# A nanobody against a luciferase family protein

The starting design is a 123-residue nanobody that sits against a luciferase family protein from Actinomycetota, touching it mainly through CDR3, with support from CDR1 and the framework. Every structure and binding effect here is computed rather than measured.

Target: MVTPLPRRRVVNVARETVTLDRLSGGRLILGLGTGRDVWREYSAFGDNGDPRRLARVLDEATAVLTALWAGETVTHRGEVIVDGIRLNPGPVQRPRIPMWFGTNRTSGAPIERAARYDGIFPLGMDPDGIARIAETVAAARGGLADFDIAVAAGPGADLDRLRALGATWAVREFWPGDRPDKILRVIERCAP

Starting nanobody: QVQLQESGGGLVQAGGSLRLSCTTSGLIGLIDIVSWFRQAPGEEREFVGAINRSSGSTDYADSVKGRFTISRDNAKNTFYLQMNSLKTEDTAVYYCAARLAVILRPGFNSVYWGQGTQVTVSS

Here is the predicted structure of the unmutated complex.
């Protein structure tokens, strides 16, 4: 669902996301998160699961990623290490590939992080949680202009209801165990 | 561009074993799920099993549980379907498919399929 940026090499993510953005004609949206709890699948490569460290890695990797997409030569030393790397070409989308942040929280630092970028993807939220996220994001941003709230939608979900809660996109996934050709992800705009 | 190539199909007697391979290339860091499907003539494509690339977690159709095992070799970007205790009803073309761990607006596919490999189980 979302790319667990703290557990991935950011330069490889940058290269592959540029490639896919260009191949898709600017259709790529990058879902980001720390990979804790909602992923249930930590890397075995030494990640300690400390939420504060994972948040720092996510913030550093996001900053590096956006700089690489912008064509900057990046050197960074911290939780993420990059030595003099520049991407050419960049993505086709301007100002950047849109980024949606996943969270199971309705307030606090995860909301403030998402509010600085292009969208939020609430994880495991009921309608009250979705409405609360819309409120807290709007407070952090000064409204919801140019911001996406993308919600998971089961079969038969009421898109008008989701829109009334503040959702801008419905995300539907089909797992491979249900029916043939059901391994896909579909997003659908909730707006009129 | 993601490409998948299956191999290892063939003719085998009932009760025998085969191992299928699915080698992936292109955008490999973005793949999150690799799945096996099969299709017998005149039938719909049927789910066989899946593996999460990063965690190694697996899931199987009831008809193959205990007989089929999916594994991976991340260094070779290759996924395997080990098929044991084969039955004549396992006869089908077997496909692997890969899903990307990204969100794409409509008009571009996030799931890629191989060409398929024939498995024939004789009695």
């Amino acid at each position: 669902m979302v790319t667990p940026l703290p557990r991935r090499r950011v330069v490889n993510v940058a290269r592959e996301t540029v490639t896919l953005d260009r191949l898709s004609g600017g259709r790529l949206i990058l879902g980001l998160g720390t990979g804790r709890d909602v992923w249930r699948e930590y890397s075995a490569f030494g990640d300690n699961g400390d939420p504060r460290r994972l948040a720092r890695v996510l913030d550093e990797a996001t900053a590096v990623l956006t700089a690489l997409w912008a064509g900057e030569t990046v050197t960074h030393r911290g939780e993420v290490i990059v030595d003099g790397i520049r991407l050419n070409p960049g993505p086709v989308q301007r100002p950047r590939i849109p980024m949606w942040f996943g969270t199971n929280r309705t307030s606090g630092a995860p909301i403030e992080r998402a509010a600085r970028y292009d969208g939020i993807f609430p994880l495991g939220m009921d309608p009250d949680g979705i409405a609360r996220i819309a409120e807290t994001v709007a407070a952090a941003r000064g409204g919801l202009a140019d911001f996406d709230i993308a919600v998971a939608a089961g079969p038969g979900a009421d898109l008008d209801r989701l829109r009334a809660l503040g959702a801008t996109w419905a995300v539907r996934e089909f797992w491979p165990g249900d029916r043939p050709d059901k391994i896909l992800r579909v997003i659908e705009r909730c707006a009129p | 561009q993601v490409q998948l190539q299956e191999s290892g199909g063939g003719l085998v007697q009932a009760g025998g074993s085969l191992r299928l391979s699915c080698t992936t290339s292109g955008l490999i860091g973005l793949i999150d799920i690799v799945s096996w499907f099969r299709q017998a003539p005149g039938e719909e494509r049927e789910f066989v099993g899946a593996i999460n690339r990063s965690s190694g977690s697996t899931d199987y159709a009831d008809s193959v549980k205990g007989r089929f095992t999916i594994s991976r070799d991340n260094a070779k970007n290759t996924f395997y379907l080990q098929m044991n205790s084969l039955k004549t009803e396992d006869t089908a073309v077997y496909y692997c498919a890969a899903r990307l761990a990204v969100i794409l607006r409509p008009g571009f596919n996030s799931v890629y399929w191989g060409q398929g490999t024939q498995v024939t189980v004789s009695s």

Numbering runs sequentially along each chain. Each round mutates the current lead, initially this design, and headings name nanobody residues.

## Tyrosine in place of Leu27

Leu27 in CDR1 rests against the target's Glu16 and Thr19. What does tyrosine do here?

The modelled interaction gets weaker. Tyrosine keeps only Thr19, the nanobody shifts, and contacts with target Leu20, Trp175 and Pro176 disappear. The ring probably fits poorly against this helix.

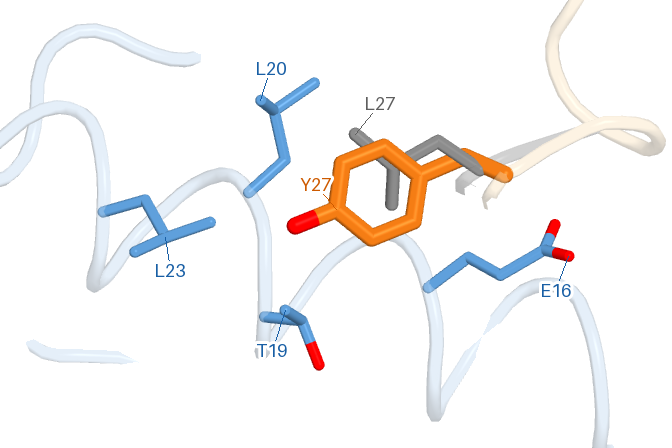
Tyrosine in place of Leu27 near target Glu16 and Thr19, with the old side chain gray, the new orange and the target blue. Throughout, dashed lines are the polar contacts of just the one model drawn; the discussion ignores those that don't recur across predictions.

## Threonine in place of Phe108

Phe108 in CDR3 covers target Leu20, Leu23 and Ser24. How does threonine compare?

It is inferior by the score. Only the Ser24 contact survives, suggesting that this small, polar side chain cannot cover the leucines.

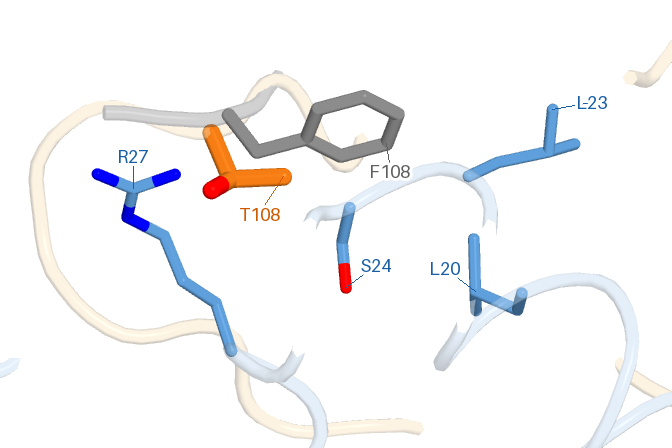
Threonine in place of Phe108, with target Leu20, Leu23 and Ser24.

## Asparagine in place of Arg105

Arg105 in CDR3 hydrogen-bonds to target Gln93 and the Gly26 backbone, pairs backbones with Arg27, and lies against Arg27 and Ile29. What follows with asparagine?

The modelled interaction becomes far weaker, and no reliable placement emerges. Asparagine is presumably too short to span those partners.

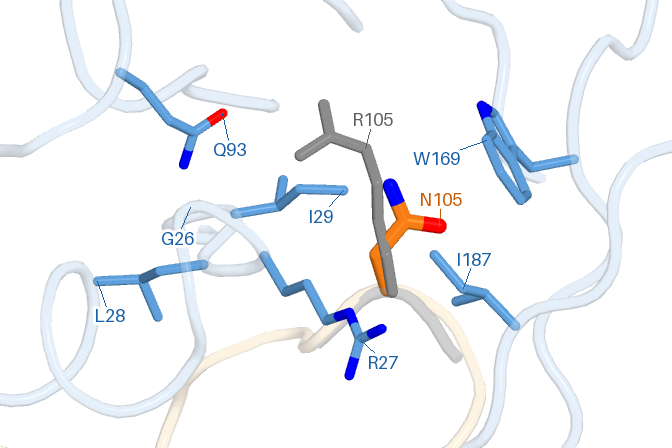
Asparagine in place of Arg105, with target Gly26, Arg27, Ile29 and Gln93.

## Isoleucine in place of Leu104, asparagine in place of Arg105

Neighbouring Leu104 touches target Arg27 and Leu28. What if both positions change?

The pair is far inferior by the score. Ile104 retains only Leu28, Asn105 only Arg27, and the shifted nanobody loses salt bridges to target Glu173 and Arg185. Asparagine alone already costs heavily, so isoleucine's share is unclear.

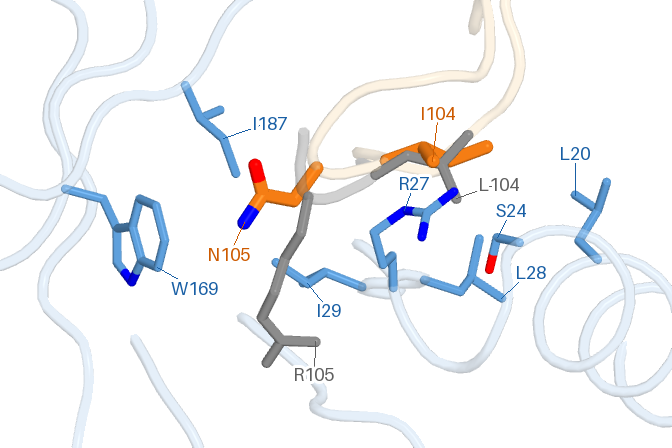
Isoleucine and asparagine in place of Leu104 and Arg105, with target Arg27, Leu28 and Ile29.

## Methionine in place of Ser35

Ser35 in CDR1 only grazes target Pro176 and Ile183. What does a longer side chain bring?

The score hardly moves, and the lead stays. Methionine reaches Ile183, but the nanobody's Val111 loses that contact and Asp32 loses its salt bridge to target Arg185. Gains and losses may cancel.

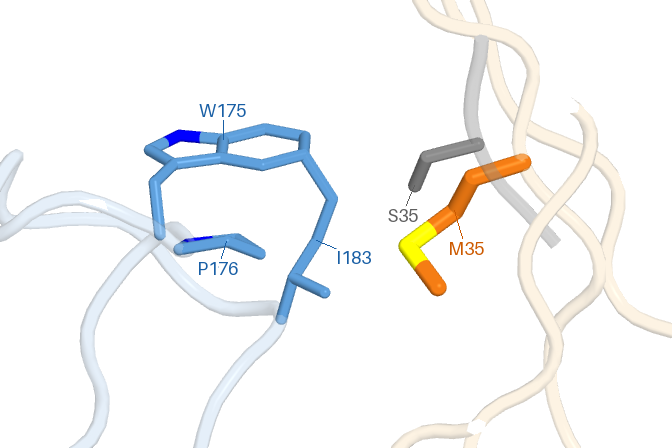
Methionine in place of Ser35, with target Pro176 and Ile183.

## Glutamate in place of Ile33

Ile33 in CDR1 leans on target Trp175. How is a charge received?

The modelled interaction is essentially unchanged. Glutamate still touches Trp175, perhaps through its methylene groups.

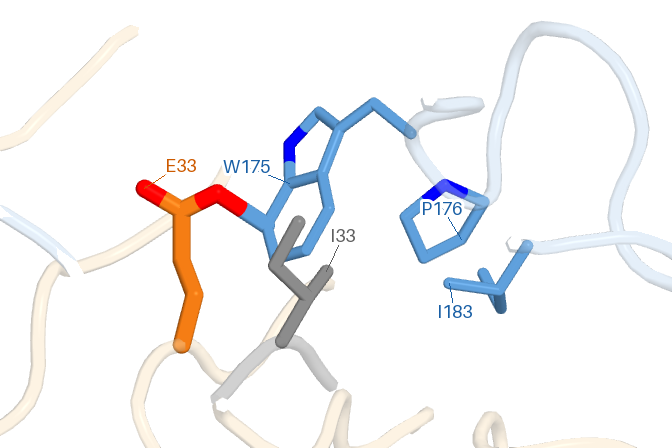
Glutamate in place of Ile33, with target Trp175.

## Isoleucine in place of Ser35

Back at Ser35, beside target Pro176 and Ile183, how does a branched side chain fare?

It scores about level with the lead. Isoleucine meets Ile183, while the nanobody's Arg99 loses its salt bridge to target Glu173. Extra bulk here seems to bring no net benefit.

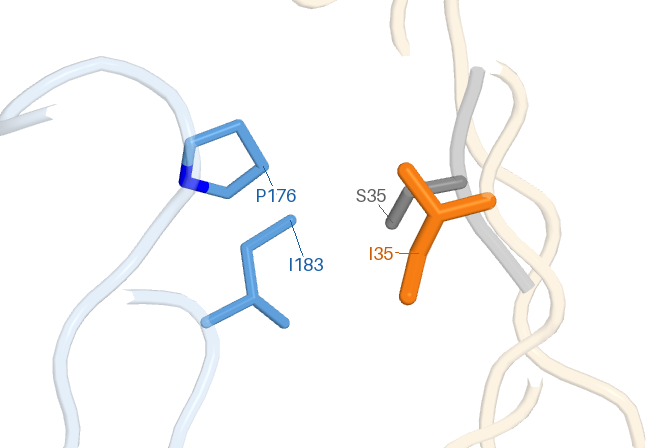
Isoleucine in place of Ser35, with target Pro176 and Ile183.

## Proline in place of Gly29, threonine in place of Ala50

Gly29 in CDR1 makes a backbone hydrogen bond to target Glu16, while Ala50 in CDR2 has no lasting contact. What happens when both change?

The modelled interaction weakens. Proline touches Asn12 and Glu16 without that bond, Thr50 stays unengaged, and CDR1 loses hold of target Trp175 and Arg185. Proline's missing amide hydrogen is a plausible cause, though the mutations are not separated.

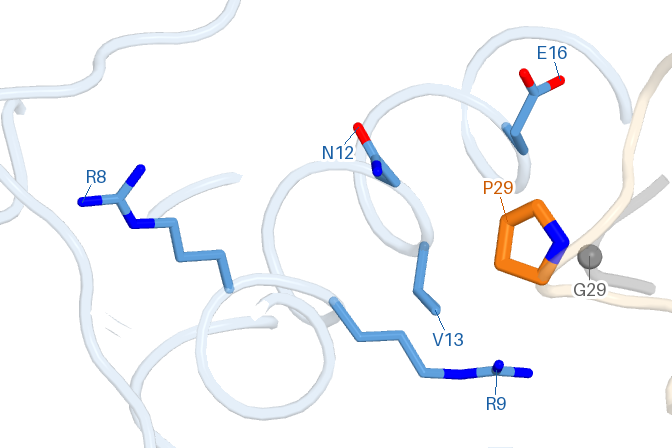
Proline in place of Gly29, with target Asn12 and Glu16.

## Valine in place of Arg105

Arg105 engages target Gly26, Arg27, Ile29 and Gln93. What about a hydrophobic replacement?

Valine is far inferior by the score, leaving the binding mode uncertain. Like asparagine, it lacks arginine's reach and charged tip, which probably anchor this loop.

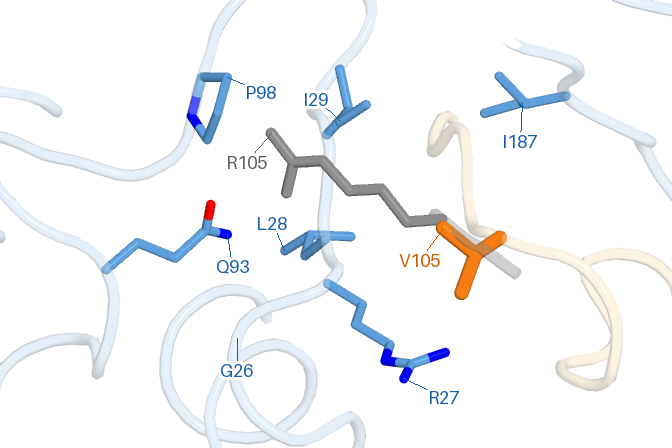
Valine in place of Arg105, with target Gly26, Arg27, Ile29 and Gln93.

## Glutamate in place of Ser55, asparagine in place of Ser110

Ser55 in CDR2 has no regular partner, and Ser110 in CDR3 brushes target Arg185. How does this pair perform?

The modelled interaction gets stronger, and both mutations enter the current lead. Glu55 forms a salt bridge with target Arg40, while Asn110 skims Leu184 and Arg185. The charge pairing may help, but neither mutation is tested alone.

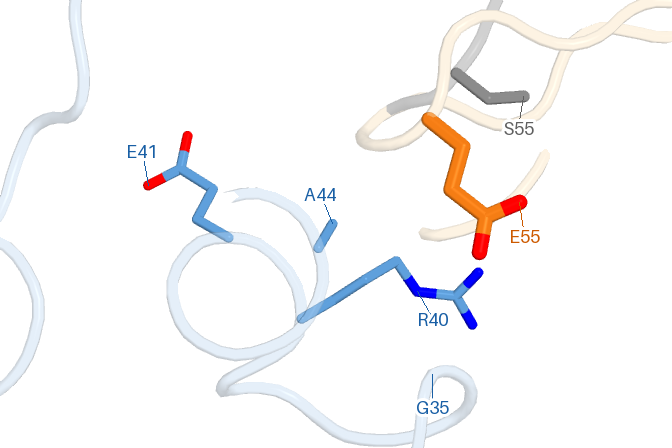
Glutamate in place of Ser55, with target Arg40.

## Tryptophan in place of Ala101

Ala101 in CDR3 scarcely reaches target Arg36 and Val38. What comes of a large ring?

The design is superior by the score and becomes the lead. Tryptophan contacts target Thr3, Val13 and Leu30, and its backbone hydrogen-bonds to Arg185. It likely fills hydrophobic space that alanine leaves empty.

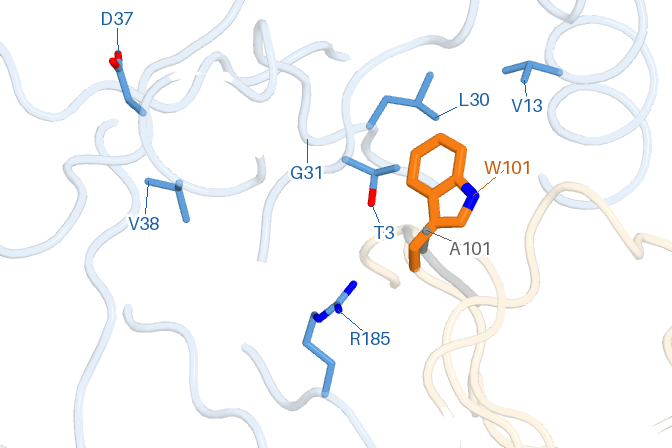
Tryptophan in place of Ala101, with target Thr3, Val13, Leu30 and Arg185.

## Tryptophan in place of Ser54

Ser54 in CDR2 makes no consistent contact. What does the same ring do here?

The modelled interaction holds steady, so the lead is unchanged. Tryptophan lies against target Arg9, Arg40 and Glu41, while the nanobody's Leu30 loses a backbone bond to Glu16. Covering charged surface may offer little reward.

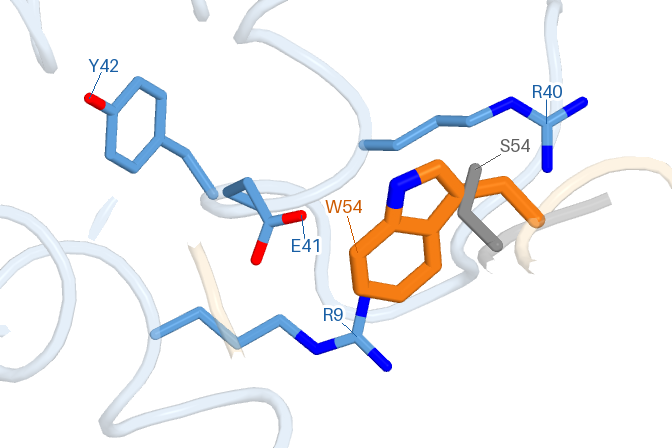
Tryptophan in place of Ser54, with target Arg9, Arg40 and Glu41.

## Arginine in place of Ile28, lysine in place of Gly107

The backbone of Ile28 in CDR1 bonds to target Glu16, and Gly107 in CDR3 sits lightly beside target Arg27. What do two positive charges do?

The modelled interaction gets much weaker, with no dependable placement. Lysine might repel Arg27, or either mutation might distort its loop, but the contacts cannot say.

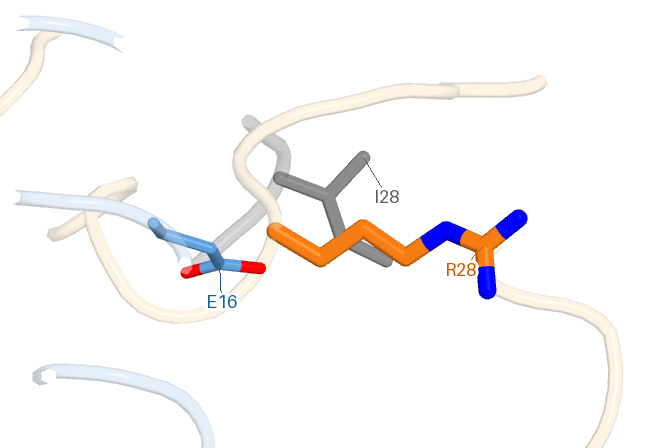
Arginine in place of Ile28, with target Glu16.

## Aspartate in place of Gly29

Gly29 still bonds to target Glu16 through its backbone. How does an acidic side chain fare?

Aspartate is superior by the score and joins the lead. It keeps that bond and adds one to target Asn12, while the nanobody's Leu30 gains contact with Thr17. These gains apparently outweigh the like charge of Glu16.

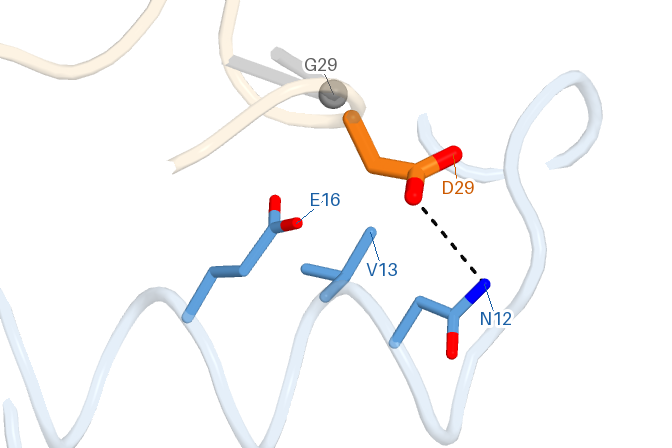
Aspartate in place of Gly29, with target Asn12 and Glu16.

## Proline in place of Leu100

In the current lead, Leu100 in CDR3 only brushes target Leu20 and Arg185. What does proline change?

The modelled interaction turns weaker. The same faint contacts remain and do not explain the result, though proline may constrain the loop unfavourably.

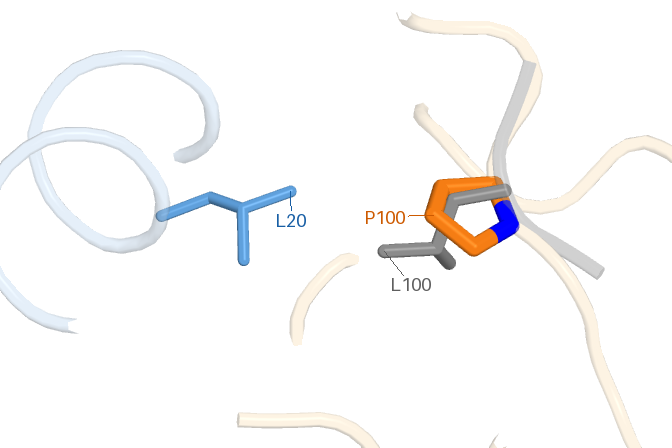
Proline in place of Leu100, with target Leu20.

## Isoleucine in place of Val102

Val102 in CDR3 nestles against target Leu28 and Leu30, its backbone bonded to Arg185. What difference does one more carbon make?

Isoleucine proves inferior by the score. It adds contact with Leu20 but loses the Arg185 bond, perhaps because its bulk displaces the backbone.

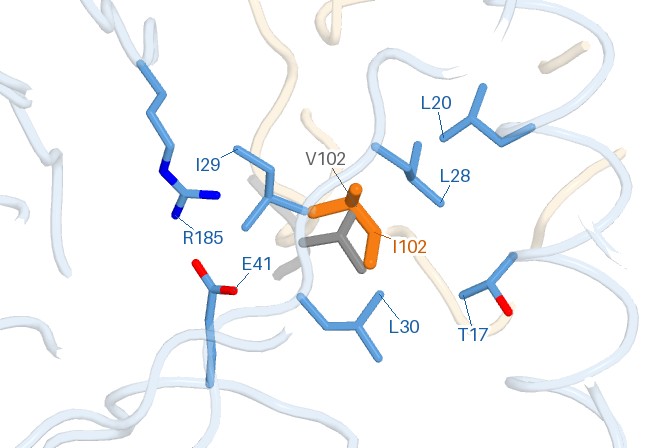
Isoleucine in place of Val102, with target Leu20, Leu28, Leu30 and Arg185.

## The resulting design

The best design carries Asp29, Glu55, Trp101 and Asn110. Its modelled interaction is far stronger than the starting one, and its interface is predicted with confidence, although Glu55's salt bridge does not persist.

Final nanobody: QVQLQESGGGLVQAGGSLRLSCTTSGLIDLIDIVSWFRQAPGEEREFVGAINRSEGSTDYADSVKGRFTISRDNAKNTFYLQMNSLKTEDTAVYYCAARLWVILRPGFNNVYWGQGTQVTVSS

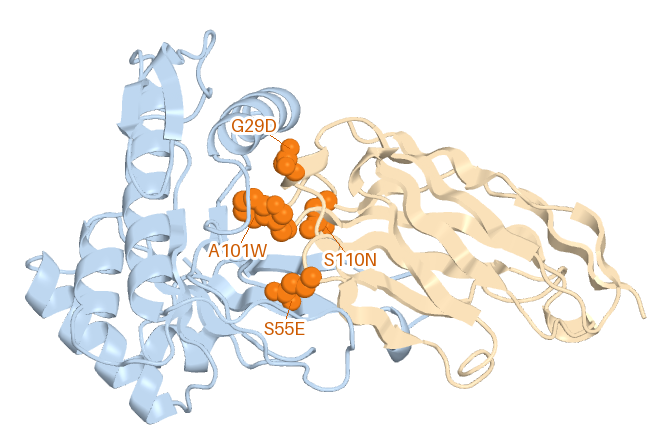
The final complex, with the target pale blue, the nanobody pale orange and the mutated side chains as orange spheres.

## What the target wants

The predictions favor a hydrophobic CDR3 secured by hydrogen bonds. Tryptophan at 101 and valine at 102 meet the target surface around Val13, Leu28 and Leu30. Ile103 pairs backbones with target Ile29, and phenylalanine at 108 covers target Leu20 and Leu23. Position 105 calls for arginine, reaching target Gly26 and Gln93.

In CDR1, they favor leucine at 27, backbone bonds from positions 28 to 30 to target Glu16, and aspartate at 29 facing target Asn12. Positions 33, 35 and 54 tolerate the replacements tried without benefit.

They disfavor shortening 105 or 108, enlarging 27 or 102, and proline at 100. Proline at 29 and positive charges at 28 and 107 also warrant caution, though each is tested only as part of a pair.